Q: What surface does this nanobody cover on its target, a bacterial type II toxin-antitoxin toxin of the RelE/ParE family?

Target sequence: MNHHILFTPQALEDLAQLDTPVAKRIIEKIQWLAEHLDQIQPETLTGAFANLYKLRVGHWRILYTIDAAQSQLTIHVIAHRRNVYKT

Starting nanobody: QVQLQESGGGLVQAGGSLRLSCAASAALSSLHYVGWYRQAPGKERAAAAAASPTFPASAADSVKGRFTISRDNAKNTVYLQMNSLKPEDTAVYYCAALGLDPRRRAYWGQGTQVTVSS

This is the structural model for those sequences.
Amino acid sequence: MNHHILFTPQALEDLAQLDTPVAKRIIEKIQWLAEHLDQIQPETLTGAFANLYKLRVGHWRILYTIDAAQSQLTIHVIAHRRNVYKT
Amino acid sequence: QVQLQESGGGLVQAGGSLRLSCAASAALSSLHYVGWYRQAPGKERAAAAAASPTFPASAADSVKGRFTISRDNAKNTVYLQMNSLKPEDTAVYYCAALGLDPRRRAYWGQGTQVTVSS
Repeated sequence: MNHHILFTPQALEDLAQLDTPVAKRIIEKIQWLAEHLDQIQPETLTGAFANLYKLRVGHWRILYTIDAAQSQLTIHVIAHRRNVYKT
Repeated sequence: QVQLQESGGGLVQAGGSLRLSCAASAALSSLHYVGWYRQAPGKERAAAAAASPTFPASAADSVKGRFTISRDNAKNTVYLQMNSLKPEDTAVYYCAALGLDPRRRAYWGQGTQVTVSS
């Protein structure tokens, strides 16, 4: 089943700040995730962020949630791996 | 580079309908993602609906079944059909898009006010 993708305002702005080749690679991986989510075991975060999943693209991390009943992915944050968990 | 212009907002009674338009100055095929966002008084701006690179479109849970996003490639316009409007839908509605322009990949419109009276 192909999941539908929403970007939060934060995620849209995060994506806009990346170099074009990096942004394209991340968008392509998010599209791949939406197409294959039923076939993979998403990686969860721990602690206070246990309801978020993490997708890895090179040095970048994409934090997202899944609404399986609605077949929807919501992209919340796109950040460099060293900046994951910053408030 | 890319300009987005919303229109179609206004005052409507609860239970009514409105159709918002977002006209783009570039071909919609050059945009990876177009979405509608809204900001109610005292709230953060949140996604309301989106058109992905693949259809069909998505809608946020709070508006599911009432709002429908669509596009007209010939007019470079994305629409938000809003039905069964409730006072809680009162907000400024923005359209936003991602493009591949190296200097500006995210574009936002100026916003259009929707007010739903009881």

A: It covers a strand near the toxin's N-terminus and the helix that follows. The nanobody's Tyr33 in CDR1 and Tyr37 in the framework hydrogen-bond to the backbone of toxin Phe7, while Leu98 in CDR3 rests against toxin Leu12 and Leu15. Numbering is sequential along each chain and follows no antibody scheme. All structures and binding outcomes here are predictions, with no measured affinities behind them.

Q: With the starting design as the baseline, what does the mutation L100F do?

A: Predicted binding is essentially unchanged. At this CDR3 position, leucine and phenylalanine both just graze toxin Thr20, so the ring adds little. The nanobody's His32 gains contact with toxin Ile27, but the baseline stays.

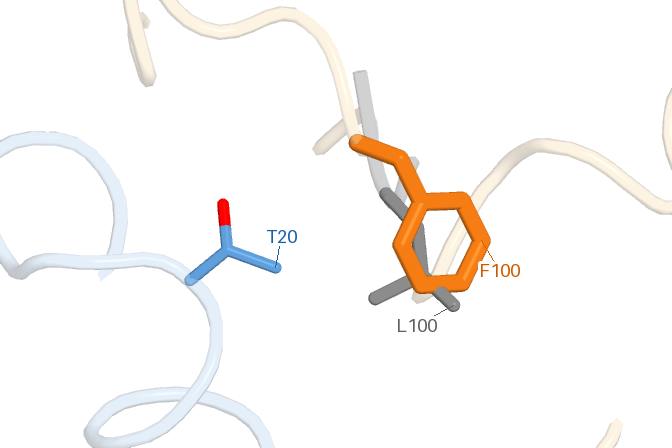
L100F beside toxin Thr20, with the old side chain gray, the new one orange and the target's residues blue. The close-ups each come from a single predicted structure, whose polar contacts are dashed; the text counts only contacts that most of the models share.

Q: What about A59S in CDR2?

A: The predicted effect is neutral. Alanine brushes toxin Gln72, and serine brushes both Gln72 and Leu6. The added hydroxyl finds no evident partner, and the mutation is not kept.

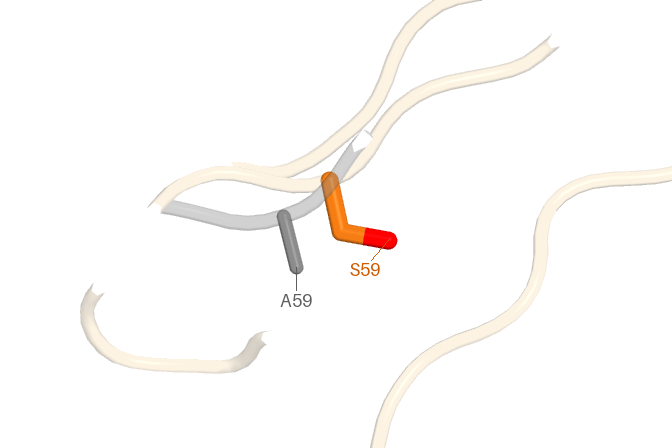
A59S, with no toxin residue near enough to be drawn.

Q: And P53E, in the same loop?

A: Predicted binding holds about level, so the baseline stands. Neither proline nor glutamate keeps a lasting contact with the toxin. Elsewhere, the backbone of the nanobody's Leu100 gains a hydrogen bond to toxin Thr20, without apparent benefit.

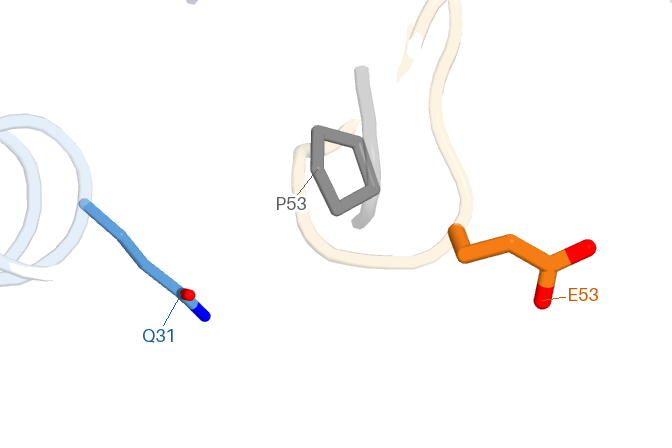
P53E with toxin Gln31.

Q: How does a candidate with A50P, L100F and A106K fare?

A: Its predicted binding is weaker, and it has no reliable placement on the toxin. In the baseline, Ala50 in CDR2 lies lightly against toxin Ile5 and Leu6, and Ala106 in CDR3 against Leu12 and Ala16. L100F is tolerated alone, so suspicion falls on proline distorting the backbone or lysine bringing charge to a nonpolar patch. The two cannot be separated here.

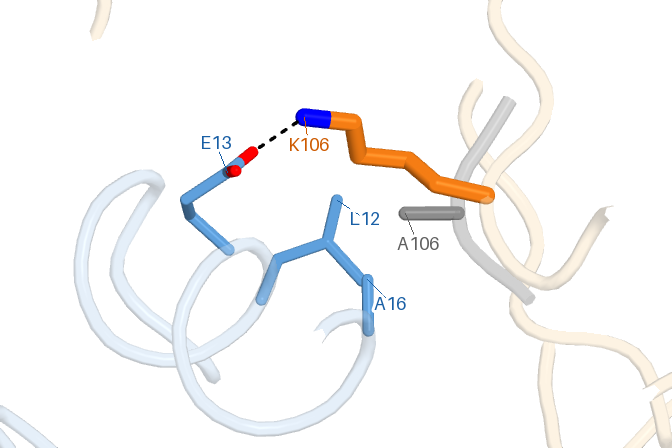
A106K with toxin Leu12, Glu13 and Ala16.

Q: What happens with P56D, A96V and R105K?

A: The predicted effect is strongly negative, and the complex becomes uncertain. The original residues make only glancing contacts: Pro56 in CDR2 with toxin His4, and Ala96 and Arg105 in CDR3 with Leu12 and Ala16 respectively. Those contacts don't explain the loss, and no single mutation can be blamed.

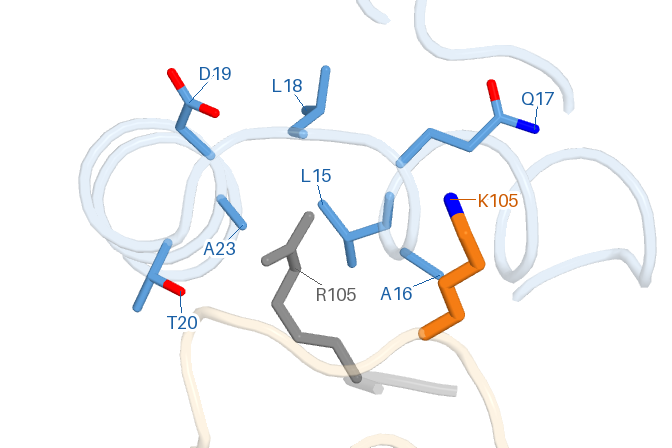
R105K, laid onto the baseline's pose, near toxin residues Leu15 to Thr20 and Ala23.

Q: What does Y33A do together with P53E?

A: Predicted binding is much weaker, with no dependable binding arrangement. Since P53E alone is neutral, Y33A is the likely cause. The nanobody's Tyr33 both leans on toxin Phe7 and hydrogen-bonds to its backbone, and alanine is probably too small to cover that surface.

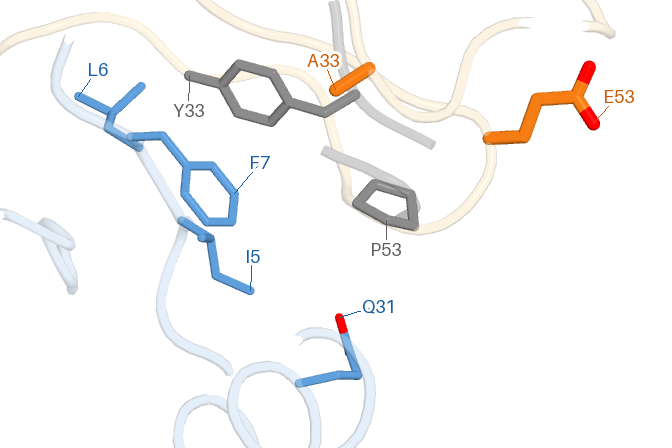
Y33A and P53E with toxin Ile5, Leu6, Phe7 and Gln31.

Q: How about R105G in CDR3?

A: Predicted binding is much stronger, and this candidate becomes the baseline. Glycine only skims toxin Ala16, as arginine does. Nearby, the nanobody's Leu100 gains contact with toxin Ala23 and a backbone hydrogen bond to Thr20, while its Ser58 loses contact with Leu6. That hydrogen bond also appears with the neutral P53E, so it is unlikely to be the whole explanation. Glycine's small size and backbone freedom may let CDR3 settle better against the toxin.

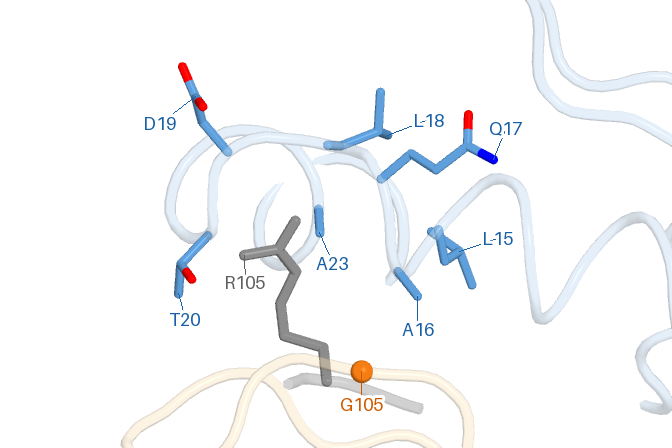
R105G near toxin residues Leu15 to Thr20 and Ala23.

Q: What comes of adding H32D, S58T and A106L?

A: The predicted effect is positive, and all three are carried forward. In CDR2, Thr58 sits against toxin His4 and Leu6, where serine only grazes His4. Leu106 keeps alanine's contacts with toxin Leu12 and Glu13, using a larger nonpolar side chain. In CDR1, Asp32 gives up histidine's faint touch on toxin Lys24.

There are losses too: the nanobody's Arg104 loses a salt bridge to toxin Asp19, and its Trp108 loses contact with Leu12 and a hydrogen bond to Glu13. Fuller packing may outweigh these, but the credit belongs to the set.

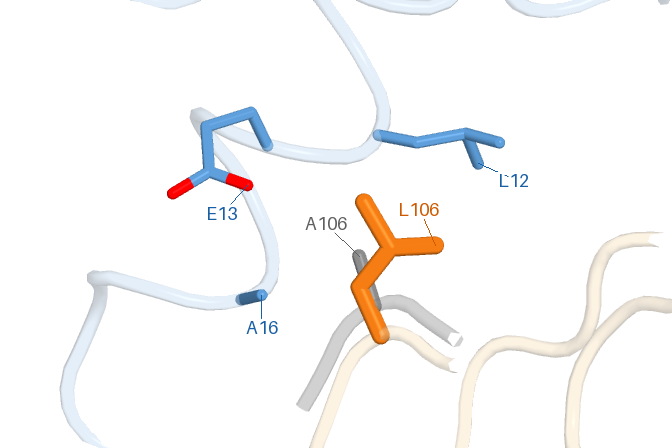
A106L with toxin Leu12, Glu13 and Ala16.

Q: And G105V?

A: Predicted binding becomes much weaker, and the nanobody no longer finds a convincing position. Glycine hardly meets toxin Ala16, so little direct contact is at stake. Valine branches close to the backbone and restricts it, which fits the inference that this part of CDR3 needs room or flexibility. Gly105 stays.

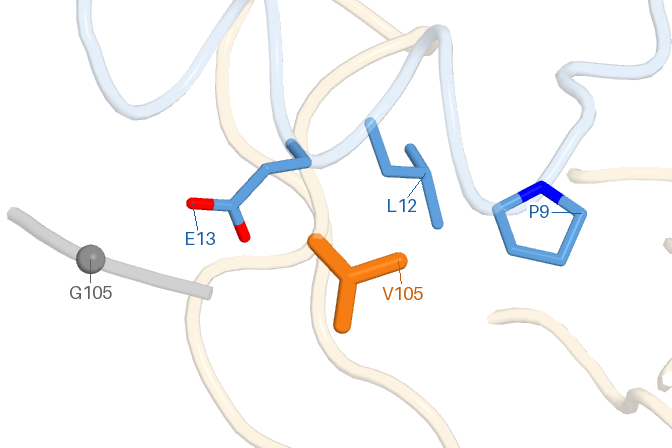
G105V, laid onto the baseline's pose, with toxin Pro9, Leu12 and Glu13.

Q: What does Y33V do?

A: It makes no real difference to predicted binding and is not adopted. Valine contacts toxin Phe7 and Leu12 just as tyrosine does in this baseline, although the nanobody's Phe55 loses contact with Ile27. Position 33 appears to need some nonpolar bulk, but not necessarily a ring or hydroxyl.

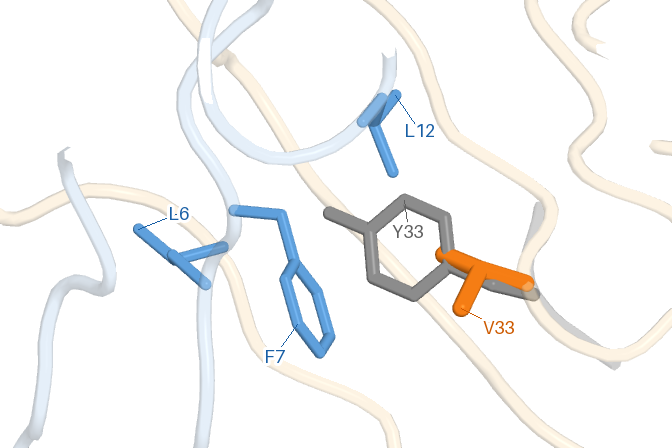
Y33V with toxin Leu6, Phe7 and Leu12.

Q: How does D101G in CDR3 turn out?

A: The predicted effect is negligible, and the baseline is retained. Aspartate forms a salt bridge with toxin Lys24, whereas glycine has no persistent contact. Exposed salt bridges often contribute little because water competes for both charges, which may apply here.

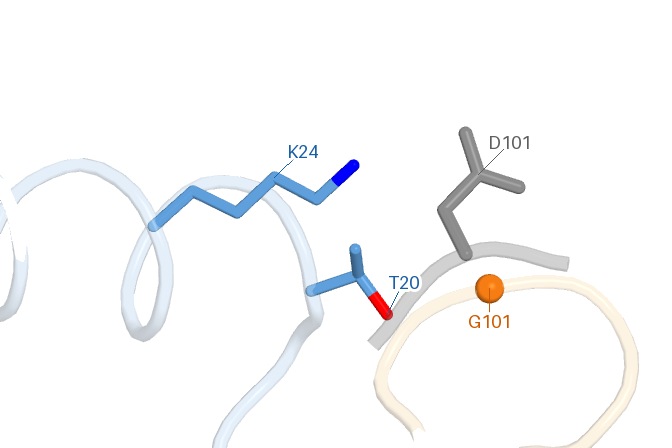
D101G with toxin Thr20 and Lys24.

Q: What about Y33G, F55M and L106Y together?

A: This candidate has a strongly negative predicted effect and no trustworthy placement. All three mutations alter nonpolar contacts. In the baseline, Tyr33 covers toxin Phe7 and Leu12, Phe55 in CDR2 nestles among Ile5, Phe7, Ile27 and Gln31, and Leu106 meets Leu12 and Glu13. Removing the side chain at 33 echoes Y33A, but losing the ring at 55 or crowding 106 could also matter.

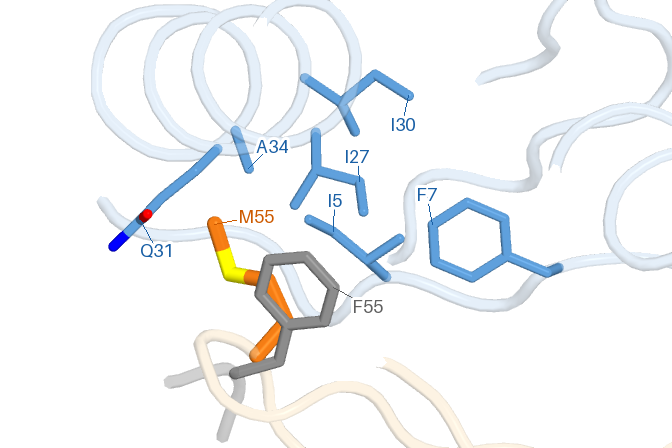
F55M with toxin Ile5, Phe7, Ile27, Ile30, Gln31 and Ala34.

Q: And Y33L with T54G?

A: Predicted binding is stronger, making this the new baseline. Leu33 retains the contacts with toxin Phe7 and Leu12, and the nanobody's Trp108 regains Leu12. In CDR2, Gly54 keeps threonine's hydrogen bond to toxin Gln31, since it comes from the backbone. Leucine may fit the nonpolar patch better, or glycine may relax the loop; neither is tested alone.

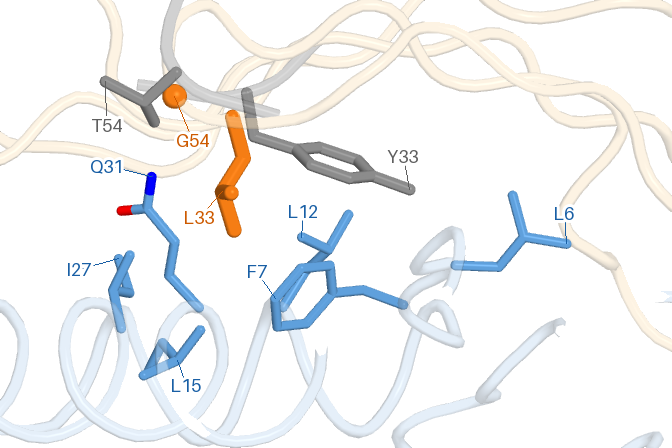
Y33L and T54G with toxin Leu6, Phe7, Leu12, Leu15, Ile27 and Gln31.

Q: What follows from L33I, L98M and L100Y?

A: The predicted effect is negative, so none is kept. Ile33 still meets toxin Phe7 and Leu12, and Met98 adds Leu12 to leucine's contacts with Leu15 and Ala16. Tyr100 lies against toxin Thr20, Ala23, Lys24 and Ile27, but lacks Leu100's backbone hydrogen bond to Thr20. The larger side chains may displace CDR3, though the cause is unresolved. Touching more of the toxin need not mean fitting it better.

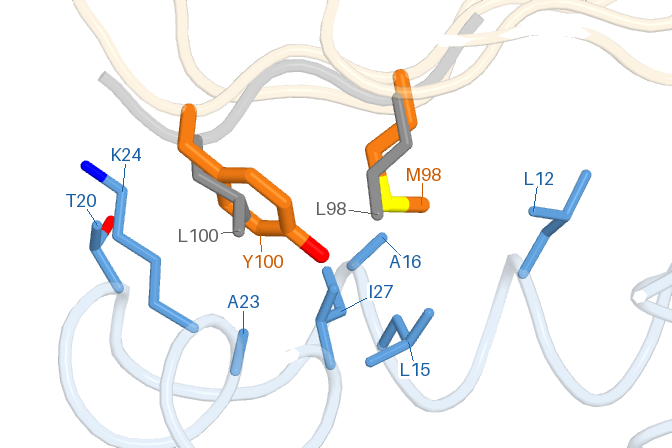
L100Y and L98M with toxin Leu12, Leu15, Ala16, Thr20, Ala23, Lys24 and Ile27.

Q: How do L100E and D101E behave?

A: Together they make predicted binding weaker. Glu100 loses leucine's hold on toxin Ala23 and Lys24, along with the backbone bond to Thr20. Glu101 trades the Lys24 salt bridge for a hydrogen bond to Thr20. The nanobody's Arg104 also loses its bond to the backbone of toxin Ala16, and its Trp108 slips off Leu12. Since the salt bridge seems dispensable in D101G, putting charge in place of nonpolar Leu100 is the likelier problem.

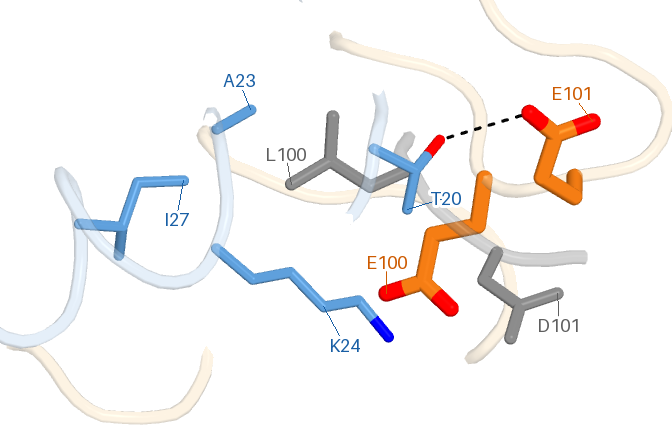
L100E and D101E with toxin Thr20, Ala23, Lys24 and Ile27.

Q: What does R104N in CDR3 do?

A: Predicted binding is far weaker, and the bound arrangement becomes unreliable. Arginine hydrogen-bonds to toxin Thr20 and to the backbone of Ala16 and Leu18, where a helix runs into a loop. Exposed backbone carbonyls at a helix end suit a positively charged donor. Asparagine is shorter and neutral, and probably cannot bridge these partners.

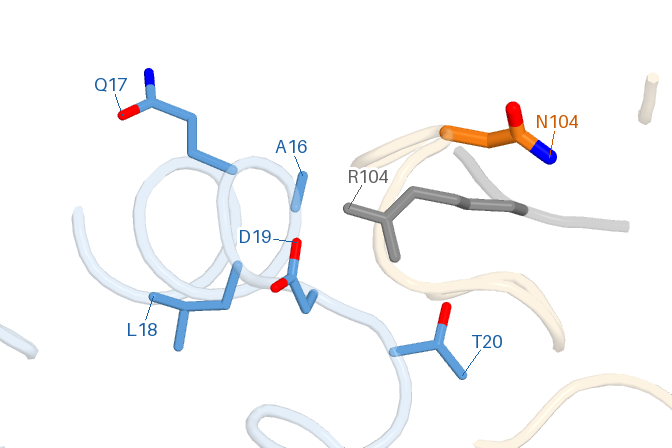
R104N, laid onto the baseline's pose, with toxin residues Ala16 to Thr20.

Q: And D32F in CDR1?

A: Its predicted effect is negative. Aspartate only brushes toxin Ile27, while phenylalanine presses against both Phe7 and Ile27. However, the nanobody's Gly54 loses its bond to toxin Gln31, and its Leu100 loses contact with Ala23. The ring may wedge the neighboring loops away from the toxin.

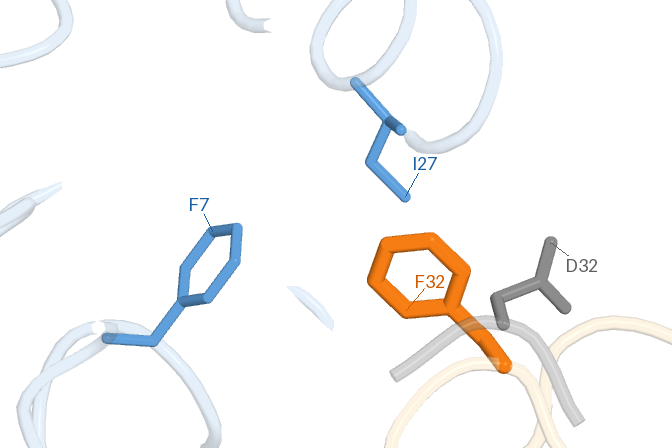
D32F with toxin Phe7 and Ile27.

Q: What happens with L31F, L33Y and D101N?

A: Predicted binding is weaker than the baseline's. Position 31 in CDR1 stays clear of the toxin with either residue. Tyr33 keeps the contacts with toxin Phe7 and Leu12 and restores the hydrogen bond to Phe7's backbone. Asn101 merely grazes toxin Thr20 and Lys24, and the salt bridge to Lys24 passes to the nanobody's Asp32. These contacts don't clearly explain the decline, and no mutation is isolated.

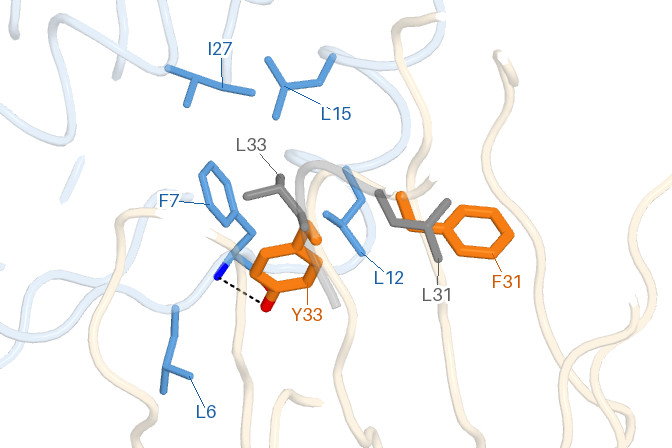
L33Y and L31F with toxin Leu6, Phe7, Leu12, Leu15 and Ile27.

Q: Which design is best overall?

A: The one carrying H32D, Y33L, T54G, S58T, R105G and A106L. Its predicted binding is much stronger than the starting design's, and its interface is modelled with confidence.

Final nanobody: QVQLQESGGGLVQAGGSLRLSCAASAALSSLDLVGWYRQAPGKERAAAAAASPGFPATAADSVKGRFTISRDNAKNTVYLQMNSLKPEDTAVYYCAALGLDPRRGLYWGQGTQVTVSS

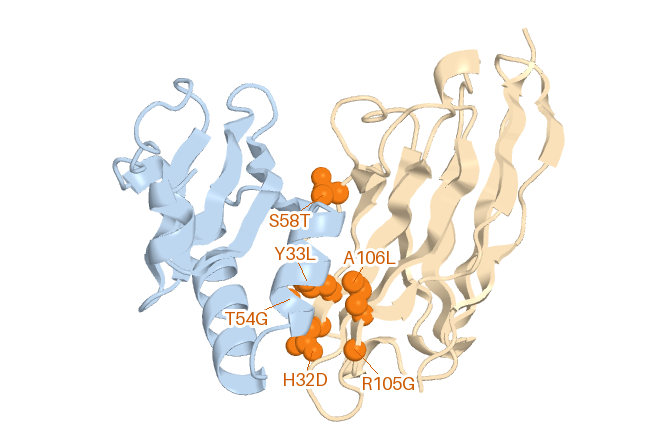
The final complex, with the toxin pale blue, the nanobody pale orange and the side chains that differ from the start as orange spheres.

Q: What does this target want from a binder?

A: The predictions favor nonpolar coverage of toxin Phe7, Pro9 and Leu12. In the nanobody, a medium-sized hydrophobic residue such as Leu33 serves there, alongside Tyr37, Leu106 and Trp108, with Tyr37 also bonding to Phe7's backbone. Phe55 fills the patch around toxin Ile5, Phe7, Ile27 and Ile30, and Thr58 covers His4 and Leu6, though neither is tested alone.

In CDR3, they favor leucines at 98 and 100 against the toxin's helices, a long positive donor in Arg104 to reach the backbone of toxin Ala16 and Leu18, and glycine at 105. The salt bridge from Asp101 to toxin Lys24 appears optional.

They argue against asparagine at 104, valine at 105 and phenylalanine at 32. Less certainly, because these changes come in combinations, they also disfavor alanine or glycine at 33 and a negative charge at 100.